A lone tyrosine, set among alanines, aliphatic side chains and a border of arginines, marks this largely helical site on a putative pre-16S rRNA nuclease from Rhodospirillales.

Target sequence: MPVVSVTELSAVVPAGGRLLGLDIGSKRVGLAISDETRTVATADRVLERERYADDLARLAVLCREHQVGGIVVGLPVSMDGTQGPQCQRVRQFARDLLIQIDLPLAFWDERLSTAAVDRMLIREADLSRKRRRAVIDRAAAAYILQGALDAMHAQRHSPKTAGDEA

Starting minibinder: PPPISLEEAIYILIDEGFDQIDPDMTDEEVERLAERLVRRLERRLSPEDRRQLRRFARFVLREVKEYLREEQRERRR

The predicted pose of the binder on its target:
């Protein structure tokens, strides 16, 4: 499946299919999953990254096992809204993932990406750094997916034009 | 009050969450805490950042609660 807009994603995911939200970082991937009605996003887990090919294979297995019908990937823009090399790495990861799975995928542009999280954690120099990282990584993935779900919900009132290329 | 960045607001939320959340709190109690903390912080944020904080805060505090619940389960062993 090609990369589609969030609007198109709503139209092509089968009924009952869940959405998987991904916050792809250099060291970790945050996962969130929607309910079967694609209304509520819940943080699922954080995967520690290993070899690139192994990372892709684990995500592909996870999609098949959890009845995932579509994927939302957060674009890691800086807190000031600029895009950098990390966005390009995320785009490439998404394209490589699509080689391994046949699911529609949409990007969601959010400032609270893994890169933003890493900058926040660098400022902190005490014992709570690990706690903050765990909380932020999980919260960011759920927040990204929920933003996409809310946008899809707004489009449910105009279904005839859903699926157009963004 | 002096303005803060969205980053600073999120740090404050996390720290306040760890200070105030009990692993036995209901989701409703966590939501009420989120509303109180956001109300205090949002006055120091731009309108755009207020909207992002309001939406993000509940995810943050829910994950703080889940972290504390996991920590509690591990200590009981």
């Amino acid at each position: 499946m090609p990369v589609v807009s969030v609007t198109e994603l709503s139209a092509v995911v089968p009924a009952g299919g869940r959405l998987l939200g991904l916050d792809i970082g250099s060291k970790r991937v945050g996962l969130a999953i929607s309910d079967e009605t694609r209304t509520v996003a819940t943080a699922d887990r954080v995967l520690e990254r290993e070899r690139y090919a192994d990372d892709l294979a684990r995500l592909a297995v996870l999609c098949r096992e959890h009845q995932v019908g579509g994927i939302v990937v957060g674009l890691p823009v800086s807190m000031d809204g600029t895009q950098g090399p990390q966005c390009q790495r995320v785009r490439q990861f998404a394209r490589d993932l699509l080689i391994q799975i046949d699911l529609p995928l949409a990007f969601w542009d959010e400032r609270l990406s893994t890169a933003a999280v890493d900058r926040m954690l660098i400022r902190e120099a005490d014992l709570s750094r690990k706690r903050r990282r765990a909380v932020i990584d999980r919260a960011a993935a759920a927040y990204i997916l929920q933003g996409a779900l809310d946008a899809m919900h707004a489009q449910r009132h105009s279904p005839k034009t859903a699926g157009d290329e963004a | 009050p002096p303005p803060i960045s969205l980053e600073e607001a999120i740090y404050i939320l996390i720290d306040e969450g760890f200070d105030q959340i009990d692993p036995d709190m209901t989701d409703e109690e966590v939501e009420r805490l989120a509303e109180r903390l956001v109300r205090r912080l949002e006055r120091r944020l731009s309108p755009e950042d207020r909207r992002q904080l309001r939406r993000f805060a509940r995810f943050v505090l829910r994950e703080v609660k889940e972290y504390l619940r996991e920590e509690q389960r591990e200590r009981r062993r």

All structures and binding effects here are computed, and none is measured. The binder has 77 residues, and every target residue named carries a higher number. Binder helix 3 lies against the target's Tyr143 and Ala139, while helix 1 meets Met120, Arg132 and Val135. Each step makes swaps in the template, the best design so far.

## Step 1: E7Q/E48Q

Binder Glu7 grazes target Arg119 and Met120, and Glu48 grazes Arg111, so what happens when both lose their charge? Predicted affinity is essentially unchanged, and the template stays. Gln7 rests on Met120 and hydrogen-bonds to the Ala116 backbone, while Gln48 remains marginal. Neither charge seems essential here.

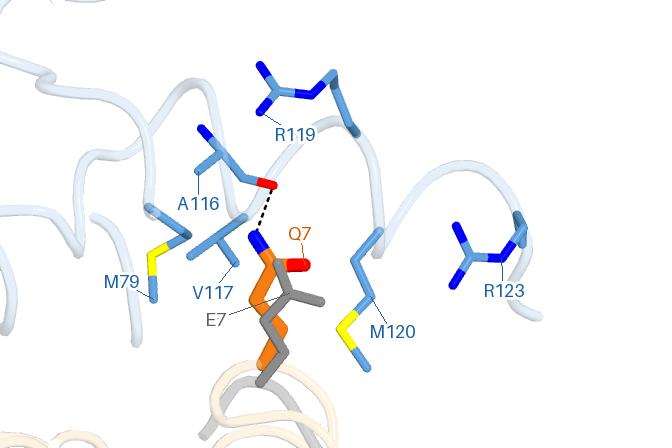
E7Q is shown with the old side chain in gray, the new one in orange, and target residues including Ala116, Arg119 and Met120 in blue. Here and below, any dashes link polar atoms that lie close in one sampled model; a bond that most other predictions lack is treated as absent in the text.

## Step 2: E7Y/E63D

What if Glu7 becomes tyrosine while Glu63, which touches Val135 and Ala139 and forms a salt bridge with Arg138, shortens to aspartate? The variant is predicted to bind more weakly. Its placement is uncertain; aspartate might reach Arg138 less easily, but either swap could be responsible.

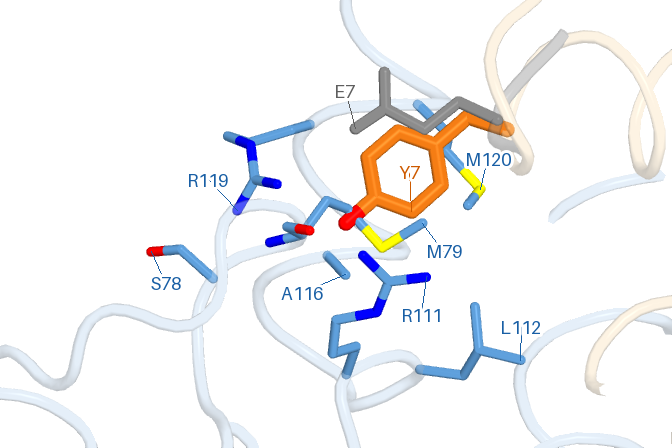
E7Y is laid onto the earlier design's pose, near target Leu112, Arg119 and Met120.

## Step 3: L6F/V64I

Leu6 lies against target Leu112 and Val64 against Val135; how do larger hydrophobic residues fare? They come out ahead in the prediction and enter the template. Both keep their partners. Elsewhere Arg55 gains a salt bridge with Glu110, while Ile14 leaves Val135 and Phe56 leaves Ala140. Fuller packing at either swapped position may explain the gain.

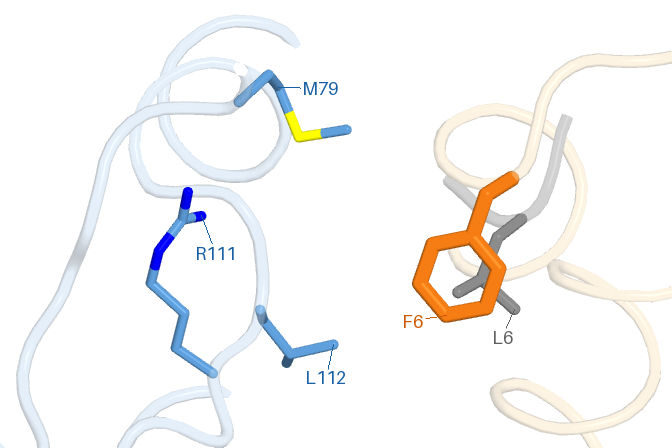
L6F appears beside target Met79, Arg111 and Leu112.

## Step 4: I21V

Does trimming Ile21, a loop residue with no lasting target contact, matter? Predicted affinity holds about level, and the swap is not kept. Val21 also stays off the target. Glu7 loses a salt bridge with Arg119 and Glu63 a contact with Ala43, apparently at little cost.

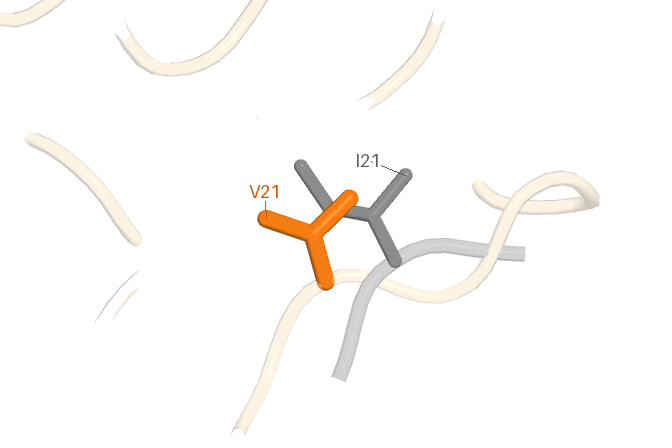
I21V is shown with no target residue near enough to draw.

## Step 5: E7L/Q52E

In the template, Glu7 touches Ala116 and Met120 and pairs with Arg119, while Gln52 brushes Tyr143. What do leucine and glutamate do in their places? Predicted affinity falls. Glu52 hydrogen-bonds to Tyr143, but Leu7 retains only Ala116, and the Arg55 bridge to Glu110 is among the other losses. The missing charge pairs may outweigh the new bond.

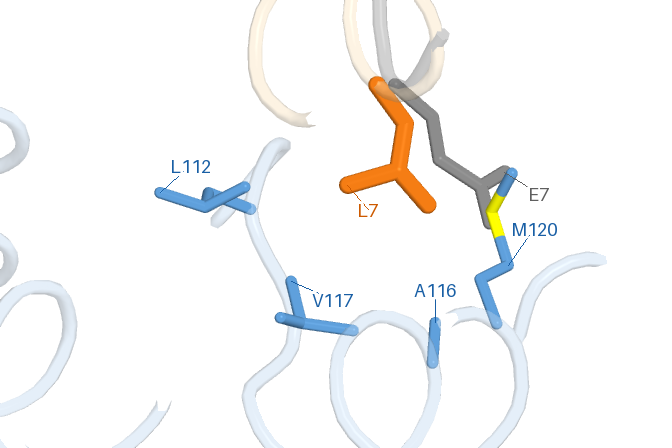
E7L is seen near target Ala116 and Met120, with the old binder laid onto the new pose.

## Step 6: V60W

Val60 only just reaches target Val135 and Ala139, so what comes of a tryptophan there? The swap is computed to be unfavorable. No reliable pose emerges, but the large ring probably lacks room between the binder and the target helix.

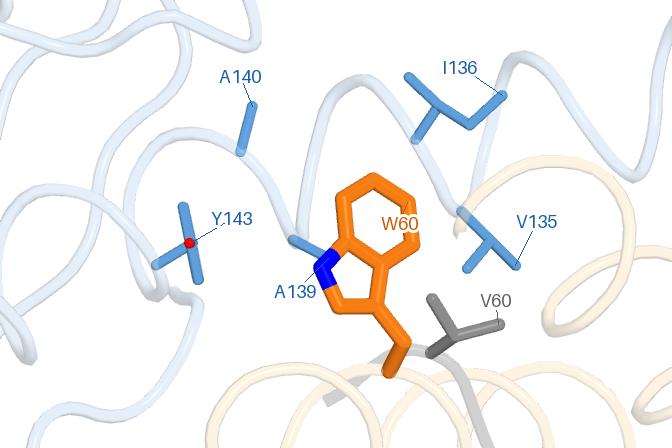
V60W is drawn with target Val135, Ile136, Ala139 and Tyr143.

## Step 7: Q52V

What follows when Gln52, at the edge of target Tyr143, becomes valine? The design is predicted to bind more tightly and becomes the template. Val52 settles against Leu112 and Phe56 regains Ala140, although Arg55 loses Glu110 and Glu63 loses Ala43. A compact nonpolar side chain plausibly suits this hydrophobic spot better than a flexible amide.

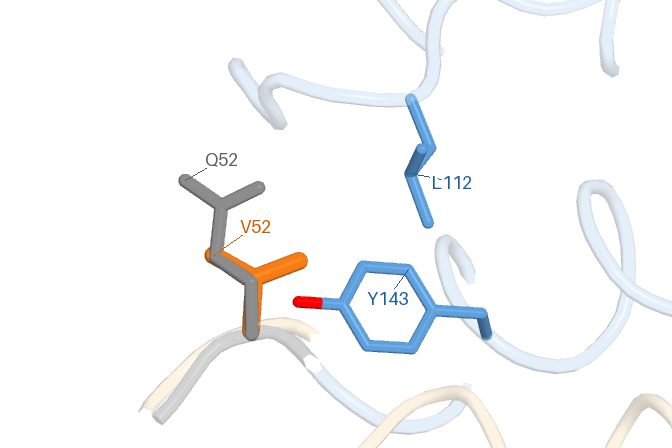
Q52V sits by target Leu112 and Tyr143.

## Step 8: F18E/F59T

Phe18 covers Arg131 and Val135, and Phe59 spans Ala139, Ala142, Tyr143 and Gln146. How does the complex respond when both turn polar? Predicted affinity falls sharply. The binder cannot be placed with confidence; lost aromatic packing is a likely cause, though each ring's share is unknown.

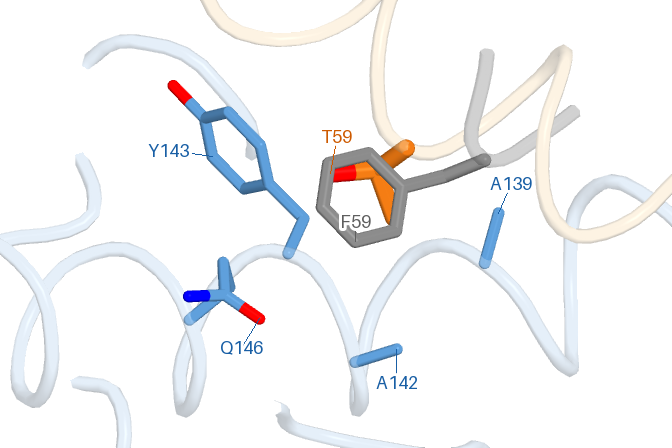
F59T is shown with target Ala139, Ala142, Tyr143 and Gln146.

## Step 9: Y11L/R58P

Tyr11 now leans on Glu124 and Arg132, while Arg58 has no regular target partner. What do leucine at 11 and proline at 58 bring? Together they are predicted to stabilize the complex, and both are kept. Leu11 merely skims Met120 and Arg132, and Pro58 stays off the target. Arg55 recovers Glu110, and Val52 slips off Leu112. These contacts do not explain the gain, especially as proline usually strains a helix.

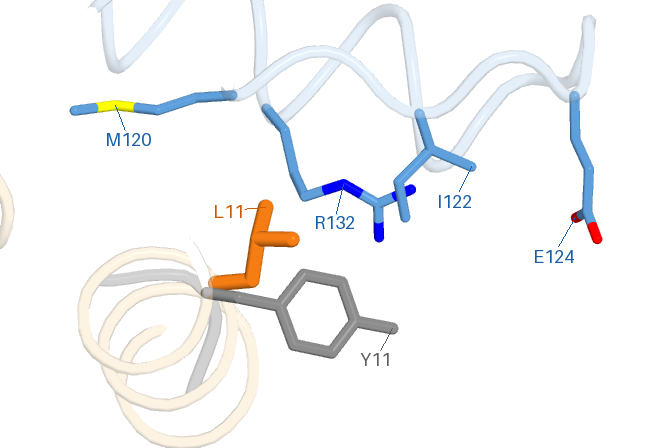
Y11L appears with target Met120, Glu124 and Arg132.

## Step 10: D22P/V52R

What if loop residue Asp22, outside the interface, becomes proline, and Val52, now just brushing Tyr143, becomes arginine? The variant comes out far behind in the prediction. Arg52 hydrogen-bonds to the Arg111 backbone and helix 1 adds contacts with Val117, Met120 and Leu121, so the contacts offer no explanation. Charge repulsion near Arg111 or a strained loop could be responsible.

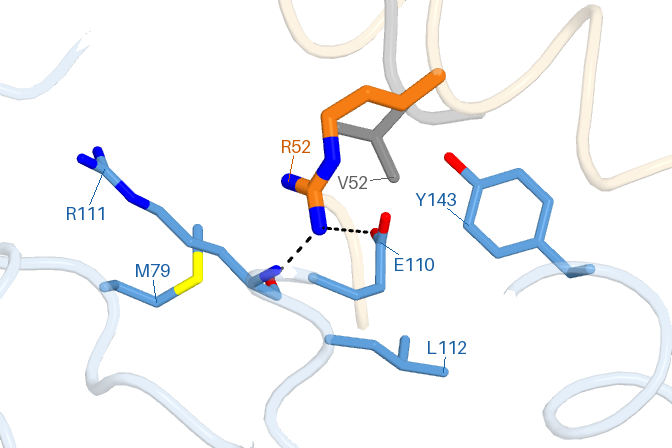
V52R is drawn among target Glu110, Arg111, Leu112 and Tyr143.

## Step 11: V52A/L68F

How does shrinking Val52 beside Tyr143 play out, along with phenylalanine for the noncontacting Leu68? Binding is predicted to weaken. Neither new residue holds a target contact, and Tyr67 loses Ala134, though helix 1 gains the same contacts as in step 10. Alanine may be too small, or Phe68 may displace its neighbor.

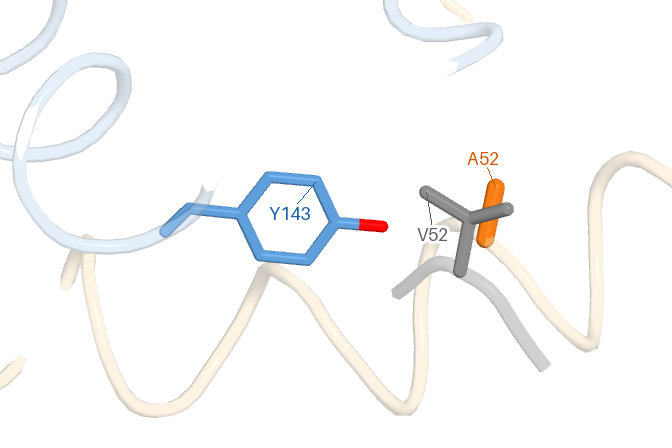
V52A lies next to target Tyr143.

## Step 12: F56Q/F59L

Phe56 contacts Leu112 and Ala140, Phe59 contacts Ala142 and Gln146, and both meet Ala139 and Tyr143. What happens with glutamine and leucine instead? The pair is computed to be strongly unfavorable, with no dependable pose. Alanines leave a shallow surface that broad rings probably cover better than these replacements.

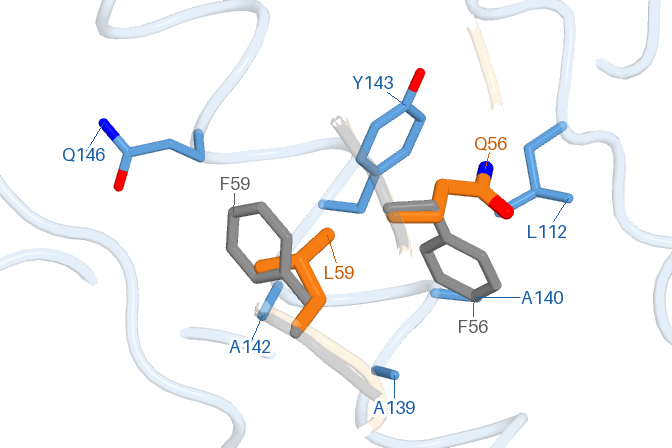
F56Q/F59L is laid onto the earlier design's pose, by target Leu112, Ala139 and Tyr143.

## Step 13: E48F/V52Y

With Glu48 salt-bridged to Arg111 and Val52 grazing Tyr143, what do aromatic rings at both positions do? They are predicted to destabilize the complex. Both lie on Arg111, and Tyr52 also meets Tyr143 and hydrogen-bonds to the Leu112 backbone. This may not repay the loss of the Glu48 bridge and of the one between Arg55 and Glu110.

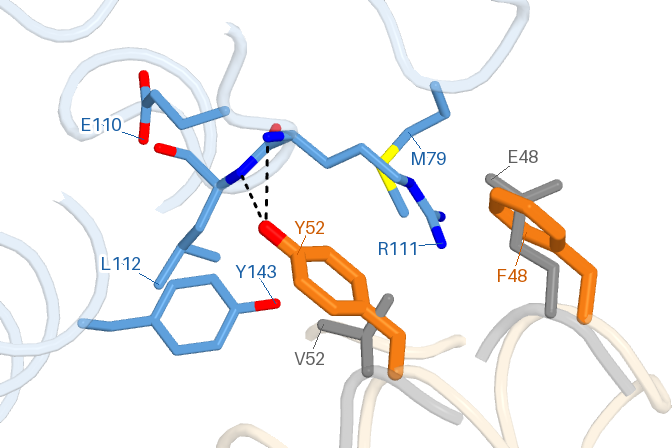
E48F/V52Y is shown with target Arg111, Leu112 and Tyr143.

## Step 14: D15F/V52L

Asp15 pairs with target Arg132; what if it becomes phenylalanine while Val52, near Tyr143, grows to leucine? Predicted affinity drops steeply. The pose is unresolved. Removing the acid that faces Arg132 is a plausible cause, but Leu52 may contribute.

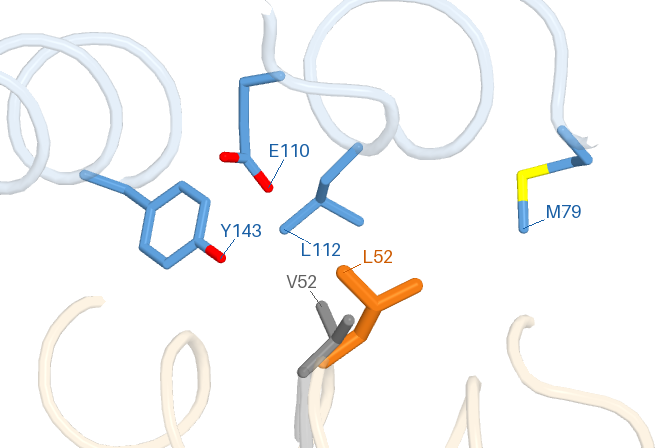
V52L appears near target Glu110, Leu112 and Tyr143.

## Step 15: L11N/A34K

Leu11 lightly touches Met120 and Arg132, and Ala34 on helix 2 lies outside the interface. How do asparagine and lysine compare? Predicted affinity rises, and both join the template. Asn11 hydrogen-bonds to Arg132, and Glu71 forms a salt bridge with Arg131. The amide may suit its arginine neighbor, although Lys34, still off the target, could help indirectly.

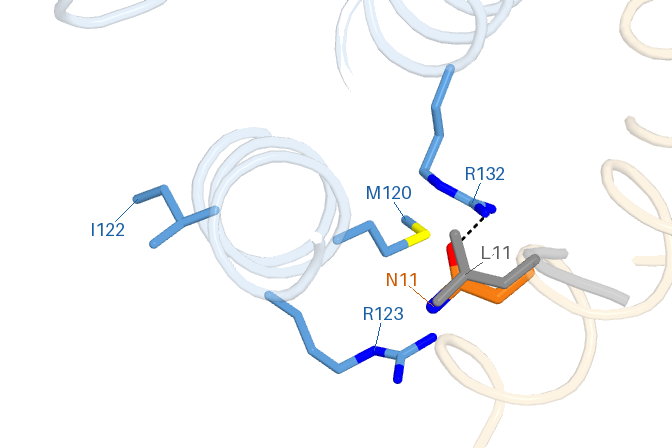
L11N is drawn with target Met120, Arg123 and Arg132.

## Step 16: I10Y/F18Q

Ile10 rests on Met120, and Phe18 on Arg131 and Val135. What results from adding a ring at 10 and removing the one at 18? The design is predicted to bind much more weakly. Tyr10 keeps Met120 and adds Ile136, but Gln18 only grazes Arg132. As in step 8, losing Phe18 is a suspect, though neither step isolates it.

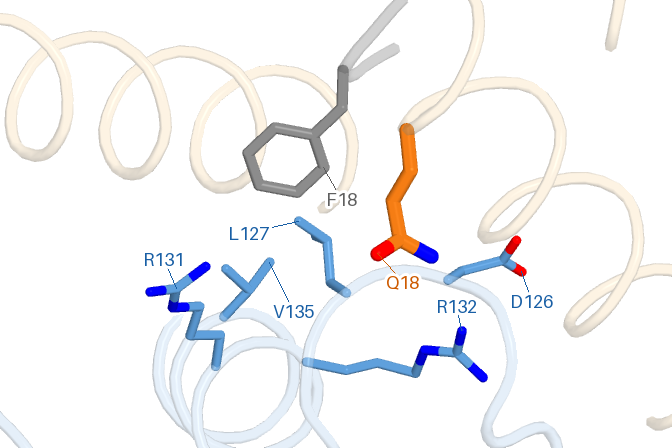
F18Q sits near target Arg131, Arg132 and Val135.

## Step 17: E7K/I14Q

Glu7 pairs with Arg119 and touches Met120, while Ile14 lies against Arg132 and Ile136. What if the first reverses charge and the second turns polar? The variant comes out behind in the prediction. Lys7 just reaches Thr114. Gln14 keeps both partners and hydrogen-bonds to the Arg132 backbone, but the Asn11 hydrogen bond and Glu71 salt bridge disappear. Poorer pairing with the target's arginines may be the cost.

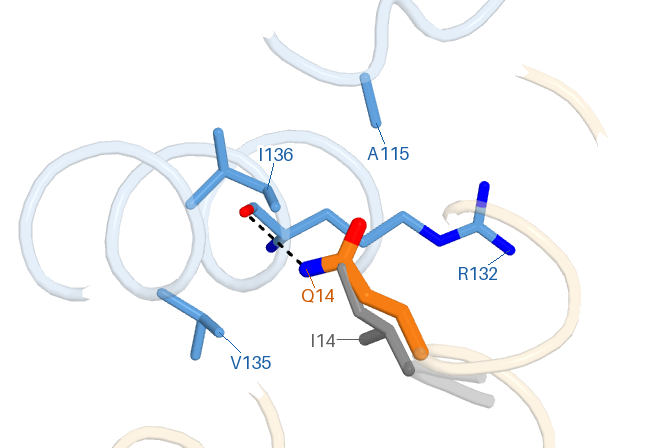
I14Q is shown with target Arg132, Val135 and Ile136.

## Step 18: E48Y/Y67D

Glu48 pairs with Arg111, and Tyr67 lies on Arg131 and Ala134. What happens when the acid becomes a ring and the ring an acid? The combination is computed to be unfavorable. Tyr48 contacts Met79 and Arg111, and Asp67 forms a salt bridge with Arg131. These gains apparently fail to replace the Arg111 bridge and Tyr67's packing.

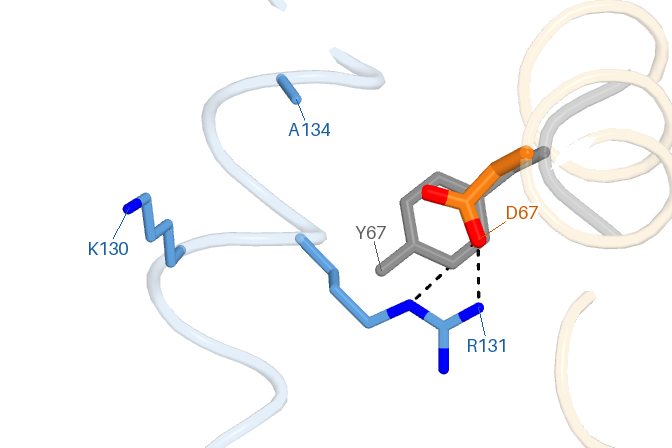
Y67D appears beside target Lys130, Arg131 and Ala134.

## What the target wants

The best design is the template from step 15, which carries L6F/Y11N/A34K/Q52V/R58P/V64I. It is predicted to bind far more tightly than the start, with a confidently modelled interface.

Final sequence: PPPISFEEAINILIDEGFDQIDPDMTDEEVERLKERLVRRLERRLSPEDRRVLRRFAPFVLREIKEYLREEQRERRR

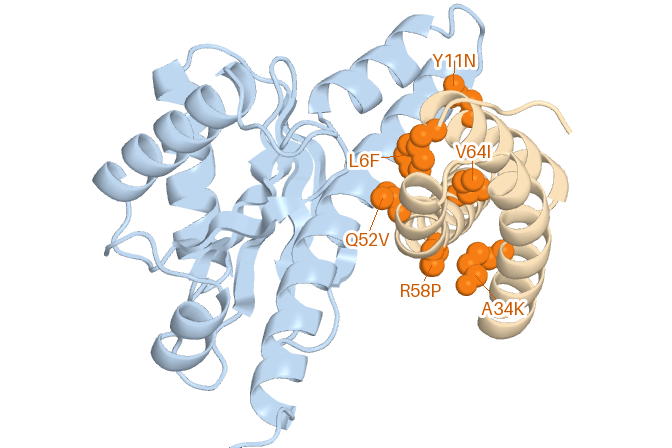
The final complex shows the target in pale blue and the binder in pale orange, with side chains that differ from the start as orange spheres.

The predictions favor a hydrophobic center: binder Phe56 and Phe59 over target Ala139 and Tyr143, Phe18 and Ile64 on Val135, Ile14 on Ile136, and Phe6 on Leu112. Valine is favored over glutamine at binder position 52, the only gain traced to a single swap.

Around that center, the predictions favor acidic or polar partners for the target's arginines: Glu7 for Arg119, Asn11 and Asp15 for Arg132, Glu48 and Asp49 for Arg111, Glu63 for Arg138, and Glu71 for Arg131, against which Tyr67 also rests.

They disfavor tryptophan at position 60 and, on the evidence of paired swaps, replacing the rings at 18, 56 and 59 or trading salt bridges for hydrophobic bulk. Extra contacts alone are a poor guide, since several variants gain them while predicted affinity falls.